Engineer: The target is a bacterial DUF1844 domain-containing protein: MNEEMKNEEQKNSTEKKKEYKPPRFLELVLSVAAGALQALELGVPDKEGKKEKPNLELARYSIDMLELLRNKTNGNLEEEEERFMQEMLHQLRLRYVEAAKQSKEAK
The starting nanobody, numbered sequentially along its chain, is: QVQLQESGGGLVQAGGSLRLSCAVSGIAVSSTMNYWYRQAPGKQRELVAIIGYKGLALYADSAKGRFTISRDNTKNTVYLQMDNLKPEDTAVYYCNAYSGKDSYWGQGTQVTVSS

Modelled complex:
């Protein structure tokens, strides 16, 4: 039983190759979540202390897009994938609420 | 051309700390969003933390309160500070840089947490 030695040799060989790695569902979810994150972080100050208002409309749209993806994949996800989507939605919604609250209080 | 190299993994006792580093060459990390993933034996990769272009961070519930993602644009390096480590944190940790068009991955660094 030399599976470990065989696997090590394949790993070393594969590590030197530039191979196409097809996306997994996780990467799709992250690409949609990234849109929401980018919209929310417009309100984060840059190095010079400059900031814009977060784009709450775009953030909401992106979060809704992720919810739509979750709904359309309902019953067709592995348990870990479903938990991941719920976790991302939860965290993004919390950040959205915080950004919306801070926008009102800055007045 | 673009390369990501993780380091800082190793064996640590439960309750201990590690700081992972992801040195990036070929692209400015200031132009990317960055992720840390982990993969335990027999499991799918799971998100640990994500940091946006301007530094807004999100964490998986399993990492929240214990892990901190950060980025040093002058050293072109992404970090994951891991505190209060648990045996279930044992995994290979990968960093990723997303340019909005392309995704780049490192080779991974092993973290092993003993009881």
């Amino acid at each position: 039983m030399n599976e470990e030695m065989k696997n090590e040799e394949q790993k070393n060989s594969t590590e030197k190759k530039k191979e196409y790695k097809p996306p997994r569902f996780l990467e799709l979810v992250l690409s949609v979540a990234a849109g929401a994150l980018q919209a929310l972080e417009l309100g984060v100050p840059d190095k010079e202390g400059k900031k814009e208002k977060p784009n709450l409309e775009l953030a909401r749209y992106s979060i809704d897009m992720l919810e739509l993806l979750r709904n359309k994949t309902n019953g067709n996800l592995e348990e870990e994938e479903e938990r991941f989507m719920q976790e991302m939605l939860h965290q993004l919604r919390l950040r959205y609420v915080e950004a919306a609250k801070q926008s009102k209080e800055a007045k | 051309q673009v390369q990501l190299q993780e380091s800082g993994g190793g064996l640590v006792q439960a309750g201990g700390s590690l700081r992972l580093s992801c040195a990036v060459s070929g692209i400015a990390v200031s132009s990317t969003m960055n992720y840390w993933y982990r993969q335990a034996p027999g499991k799918q990769r799971e998100l640990v933390a994500i940091i946006g272009y301007k530094g807004l961070a999100l964490y998986a519930d399993s990492a929240k309160g214990r892990f901190t993602i950060s980025r040093d644009n002058t050293k072109n390096t992404v970090y994951l500070q891991m505190d209060n480590l648990k045996p279930e944190d044992t995994a290979v940790y990968y960093c990723n840089a997303y340019s909005g068009k392309d995704s780049y991955w490192g080779q991974g660094t092993q973290v092993t947490v003993s009881s």

Analyst: Every structure and binding outcome here is computed, not measured.

Engineer: Could Y35F+Y59L give the binder a tighter hold on the target?

Analyst: Yes, a much tighter predicted hold. In CDR1, F35 lies against target L30 as the tyrosine did, and dropping the hydroxyl may suit that nonpolar neighbour. In CDR2, Y59 only grazed target E87 and Q91, whereas L59 makes a backbone hydrogen bond to Q91. The binder also shifts, bringing its Y37 against target F84 and easing its R45 away from the like charge of target R24. Neither mutation can take sole credit, and both enter the reference, the best design so far.

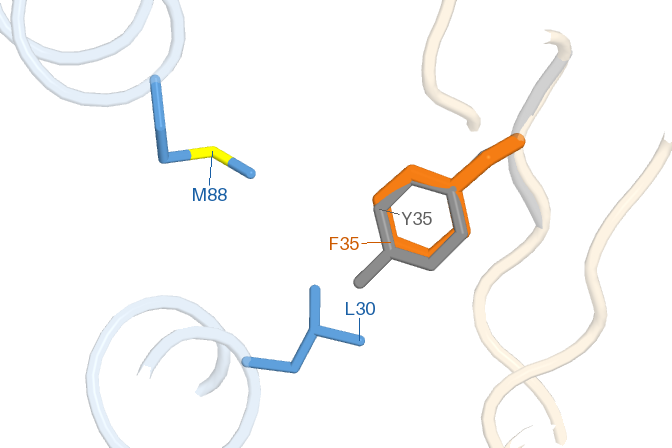
Y35F near target L30 and M88, with the old binder laid onto the new pose; old side chains are gray, new ones orange and target residues blue. The close-ups each come from a single predicted structure, whose polar contacts are dashed; some don't hold up in repeat predictions, and the text doesn't count them.

Engineer: What does K54R+Y98I+Y104R do to the strength of the complex?

Analyst: It is predicted to weaken it greatly, leaving no reliable binding position. In the reference, CDR2's K54 meets target E41 through a backbone hydrogen bond and close packing. In CDR3, Y98 rests on target L30 and S31, while Y104 brushes target K21. With no dependable new contacts to compare, the cause stays open.

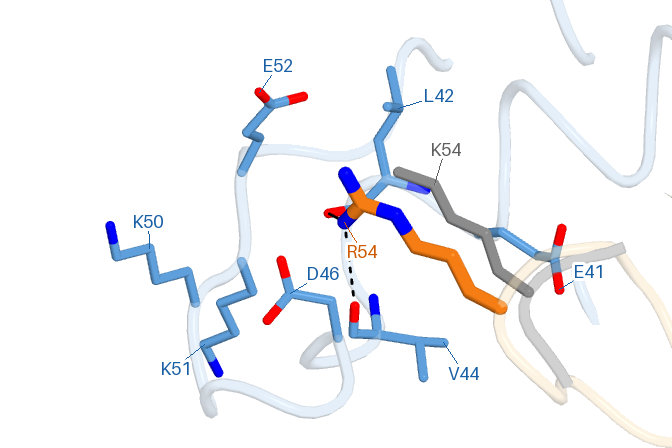
K54R with target E41, V44, D46 and E52.

Engineer: Tell me whether the Y53K+L59Y+Y98R variant gains or loses affinity for the target.

Analyst: It gains predicted affinity. R98 trades contact with target L30 and S31 for a salt bridge to target E27, a plausible contributor, though the mutations are not separated. In CDR2, K53 gives up the tyrosine's packing against target Q38 but keeps the backbone hydrogen bond to E41. Restored Y59 keeps the backbone bond to target Q91, so that bond does not require leucine. The binder shifts again, its M33 reaching target Q38 and its R45 losing a salt bridge to target E80. This becomes the reference, with F35 carried along.

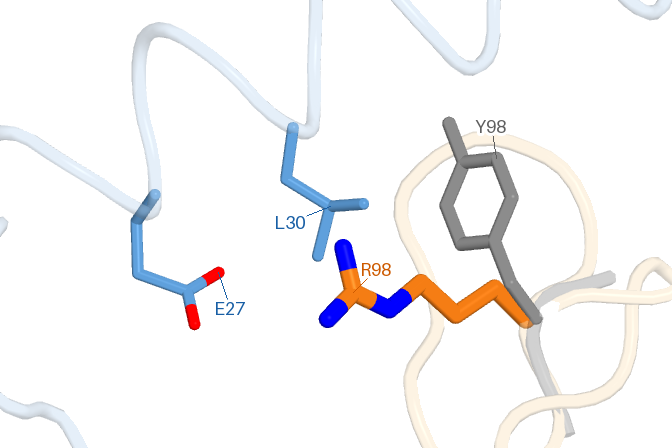
Y98R with target E27 and L30, the old binder laid onto the new pose.

Engineer: Could K54R+L58G+D102Y tighten the hold?

Analyst: No, the modelled hold is far looser, with no trustworthy placement. CDR2's L58 sits among target L37, M88, Q91 and L92, and glycine leaves no side chain to fill that largely nonpolar patch. That is a likely cost, although K54 beside target E41 changes too, as does CDR3's D102, which had no lasting contact.

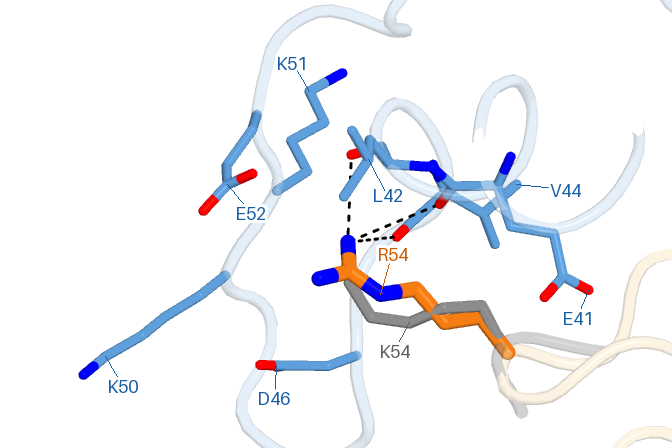
K54R among target E41, L42, V44 and E52.

Engineer: What does G52R+K54V do to the complex?

Analyst: It weakens it sharply in the prediction, and no clear arrangement emerges. CDR2's G52 lies just within reach of target L37 and E41, where arginine may lack room. Valine is also shorter than the K54 side chain that rested against target E41 and V44.

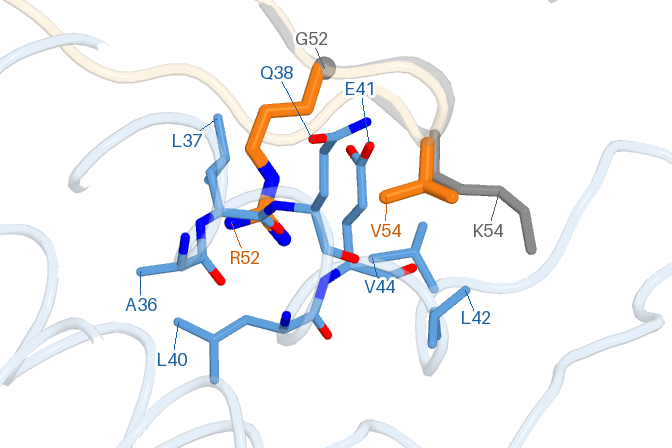
K54V+G52R near target L37, E41 and V44, the variant laid onto the earlier design's pose.

Engineer: Does L58I+Y104D gain or lose affinity?

Analyst: It loses a great deal of predicted affinity. I58 meets the same target residues as leucine, and D104, previously without a stable partner, only skims target K16. The binder shifts, its I50 reaching target M88 while framework D61 loses a salt bridge to target R83. Isoleucine's branching may change the fit, but these contacts do not explain so large a drop.

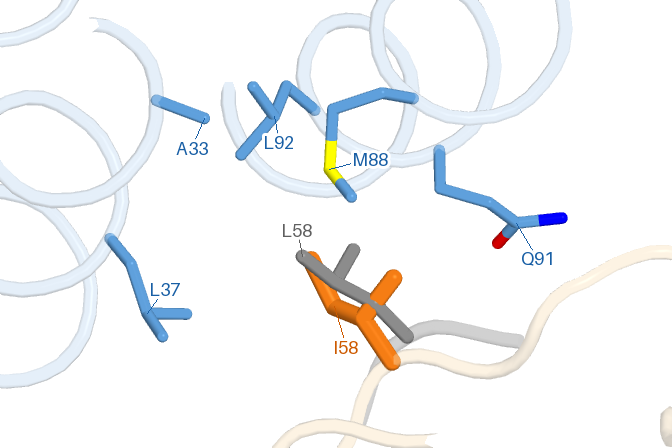
L58I with target L37, M88, Q91 and L92.

Engineer: Could I50V+G52K+D102V give a firmer grip?

Analyst: No, the computed grip is much looser, and the binder has no settled position. Valine shortens CDR2's I50, which leaned on target L30, while D102 had no regular contact to lose. Lysine, like arginine earlier, may crowd position 52 near target L37 and E41.

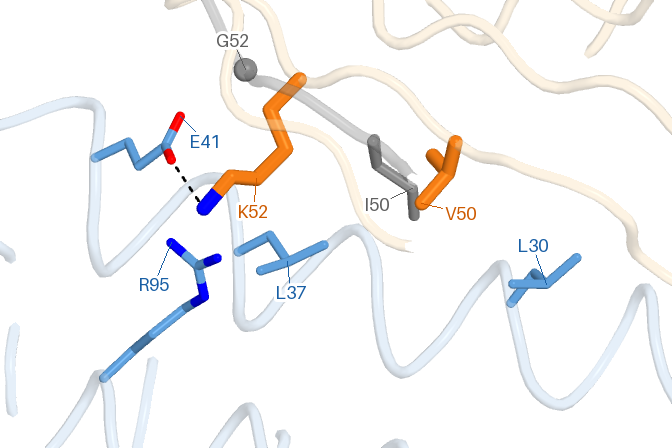
G52K+I50V near target L30, L37 and E41.

Engineer: How does M33D+A57W+Y59Q affect the strength of the complex?

Analyst: The prediction is a far weaker complex of uncertain structure. CDR1's M33 lay against target A34 and Q38, and a short, charged aspartate is probably a poor substitute there. In CDR2, A57 and Y59 made backbone hydrogen bonds to target R95 and Q91, which new side chains might disturb indirectly.

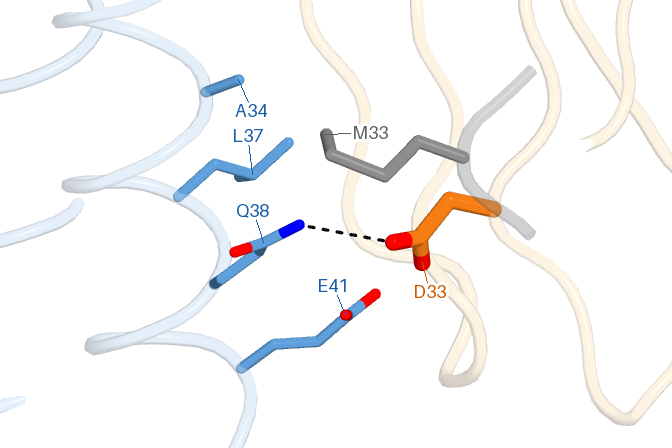
M33D near target A34, L37 and Q38.

Engineer: Tell me whether K54R+A57W+R98E gains or loses affinity.

Analyst: Predicted affinity falls steeply. R54 keeps the lysine's contacts and adds a salt bridge to target E52, hydrogen bonds to the backbone of target L42 and V44, and packing against target D46. W57 keeps its backbone bond to target R95 and now lies against it too. However, E98 loses the salt bridge to target E27, and binder D61 loses its own to target R83. The charge reversal may outweigh the additions, though R54 and W57 also appear in other weakened variants.

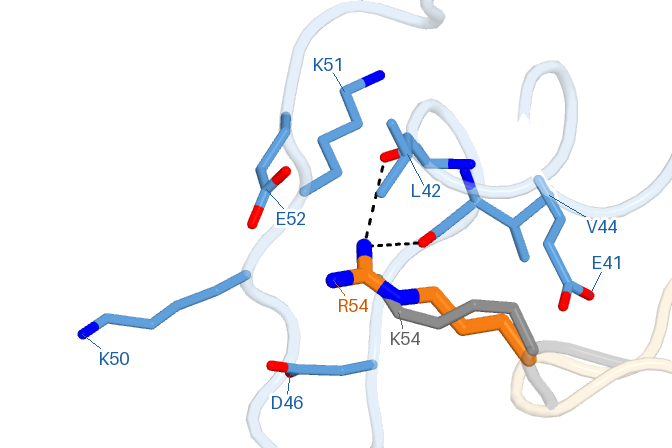
K54R with target L42, V44, D46 and E52.

Engineer: Could G52I+A57I+Y59F tighten the hold on the target?

Analyst: No, a much looser hold is expected, without a credible bound structure. Branched side chains replace G52, near target L37 and E41, and A57, whose backbone bonded to target R95. Crowding in CDR2 is plausible, but the loss of the Y59 hydroxyl cannot be judged separately.

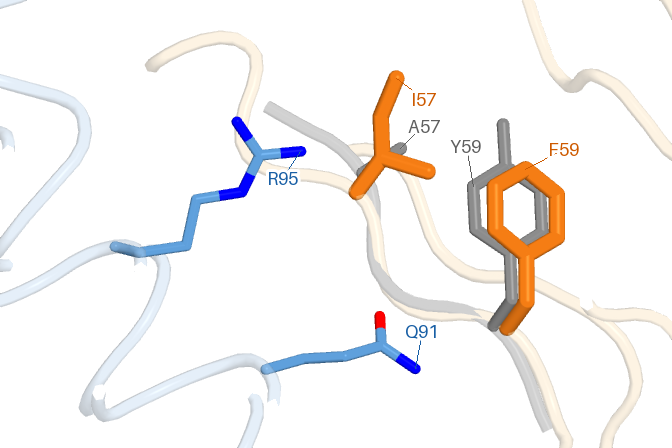
Y59F+A57I near target Q91 and R95, the variant laid onto the earlier design's pose.

Engineer: What does I50L+L56I+S103F do to binding strength?

Analyst: It lowers it greatly in the model. L50 only grazes target L30 and L37, where isoleucine sat against L30. In CDR2, I56 keeps leucine's contacts with target L37, L40, E41, V44 and R95, adding a backbone bond to E41. CDR3's position 103 stays unengaged. Elsewhere, binder M33, L58 and D61 lose target Q38, L37 and R83 respectively, suggesting that side-chain shape matters even between isomers.

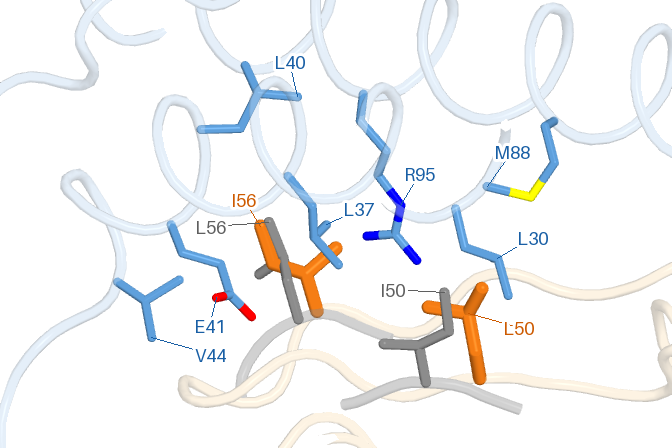
L56I+I50L with target L30, L37, L40 and V44.

Engineer: Is affinity gained or lost with F35M+L56R+Y59H?

Analyst: Much of the predicted affinity is lost, along with any dependable placement. R56 would put a positive charge by target L37, L40 and V44, and near the like-charged R95, a probable mismatch. The variant also removes the F35 ring from target L30 and alters Y59 by target Q91, so the blame may be shared.

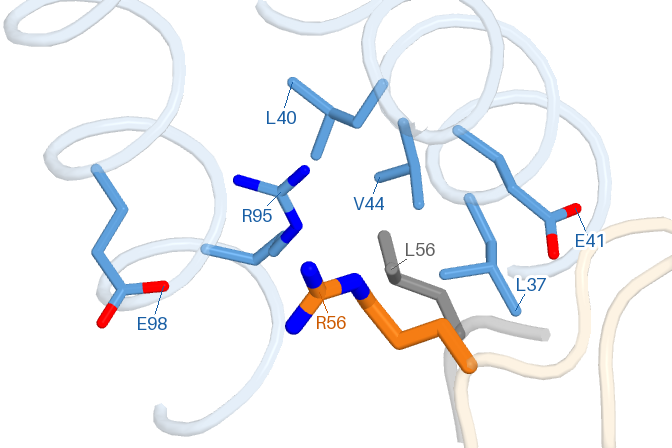
L56R near target L37, L40, V44 and R95.

Engineer: Could K53R+G55F+A57Y give the binder a tighter hold?

Analyst: No, it is predicted to be far looser. R53 keeps the backbone bond to target E41, but F55 loses glycine's and merely brushes target E41 and V44. Y57 loses the bond to target R95. The binder shifts, gaining framework contacts with target P22, R24 and E27 while its I50, L56 and L58 slip off target L30, V44 and L92. This CDR2 turn may need glycine's backbone freedom.

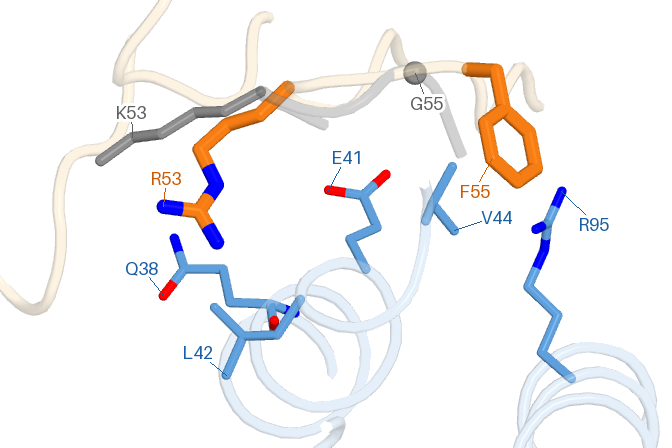
K53R+G55F with target Q38, E41 and V44.

Engineer: What does K54M+G55Y+L56I do to the complex?

Analyst: It greatly weakens the computed complex, whose arrangement becomes unclear. All three original residues met target E41, with K54 and G55 bonding through the backbone. Another ring at position 55 may distort the turn, though the accompanying mutations could also contribute.

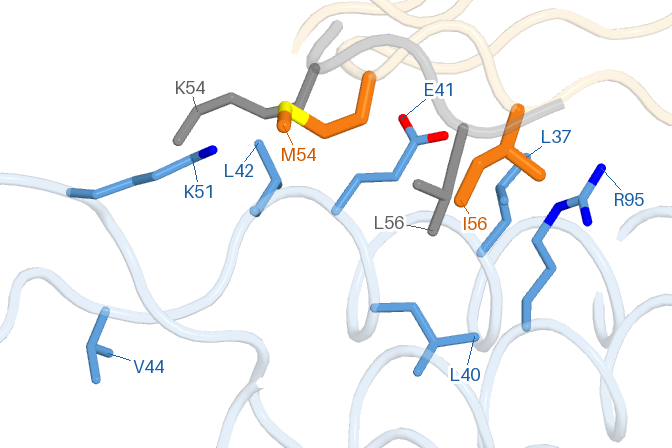
L56I+K54M near target L37, L40, E41 and V44.

Engineer: Does M33L+Y59S gain or lose affinity?

Analyst: It loses heavily in predicted affinity. L33 still meets target A34 but no longer Q38, and S59 loses the backbone bond to target Q91. As the binder shifts, its I50 and L56 leave target L30 and V44. Methionine's reach and a larger residue at 59 may both help seat the loops.

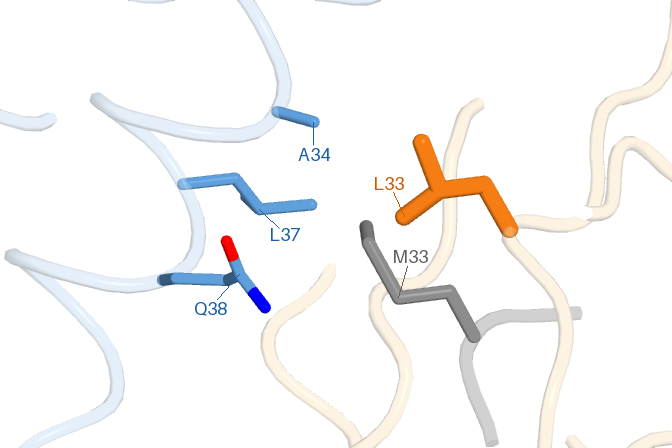
M33L with target A34, L37 and Q38.

Engineer: Could M33S+A57K firm up the hold?

Analyst: No, the modelled hold loosens greatly. S33 gives up target A34 and Q38 for faint contact with L37, again suggesting that reach matters. K57 loses the backbone bond to target R95, possibly through charge repulsion. The binder moves, and framework L47 comes off target L30.

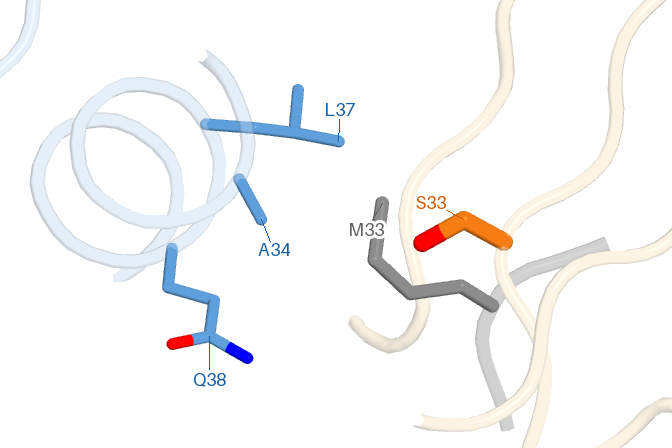
M33S near target A34, L37 and Q38.

Engineer: What does K53I+K54R+A57W do to the strength of the complex?

Analyst: It is predicted to weaken it severely, with no convincing binding position. The original residues made backbone bonds to target E41 and R95. R54 and W57 kept those bonds in an earlier variant, so I53 may be disruptive, but that variant also fared badly and differed at position 98.

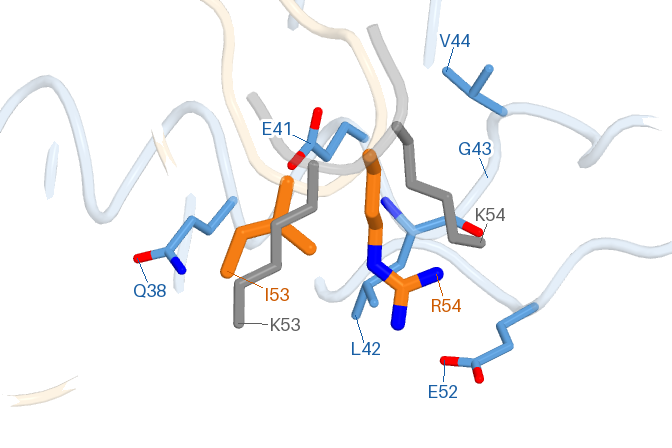
K54R+K53I near target Q38, E41 and V44, the variant laid onto the earlier design's pose.

Engineer: Which design comes out best overall?

Analyst: The one carrying Y35F+Y53K+Y98R, predicted to bind far better than the start through a confidently modelled interface: QVQLQESGGGLVQAGGSLRLSCAVSGIAVSSTMNFWYRQAPGKQRELVAIIGKKGLALYADSAKGRFTISRDNTKNTVYLQMDNLKPEDTAVYYCNARSGKDSYWGQGTQVTVSS

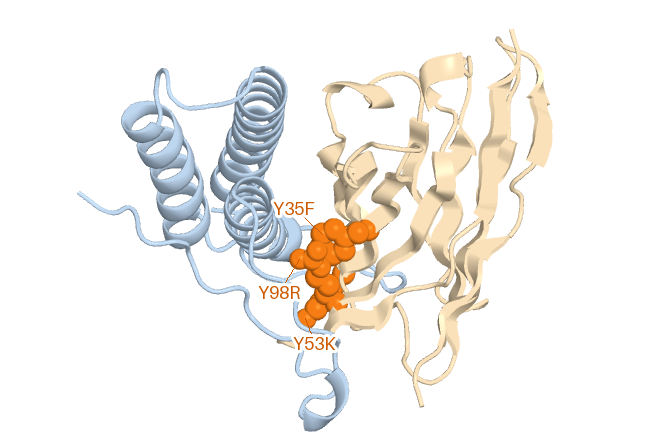
The whole final complex, target pale blue and binder pale orange, with side chains that differ from the start as orange spheres.

Engineer: What does this target want from a binder?

Analyst: The predictions favor nonpolar cover for its helices: binder F35, L47 and I50 on target L30, M33 spanning target A34 and Q38, and L56 and L58 flanking target L37. They favor a CDR2 whose backbone bonds to target E41 from positions 53 to 55, to R95 from 57 and to Q91 from 59, with G52, G55 and A57 kept small, lysines at 53 and 54, and tyrosine or perhaps leucine at 59. Complementary charges complete the interface, pairing binder R98, D61 and K64 with target E27, R83 and E87.

They disfavor bulk at those small positions, shorter side chains at 33, charge at 56, an acid at 98, and even leucine–isoleucine swaps at 50, 56 and 58. Mutations always came in groups, so each preference is an inference, and extra contacts alone are no promise of better predicted binding.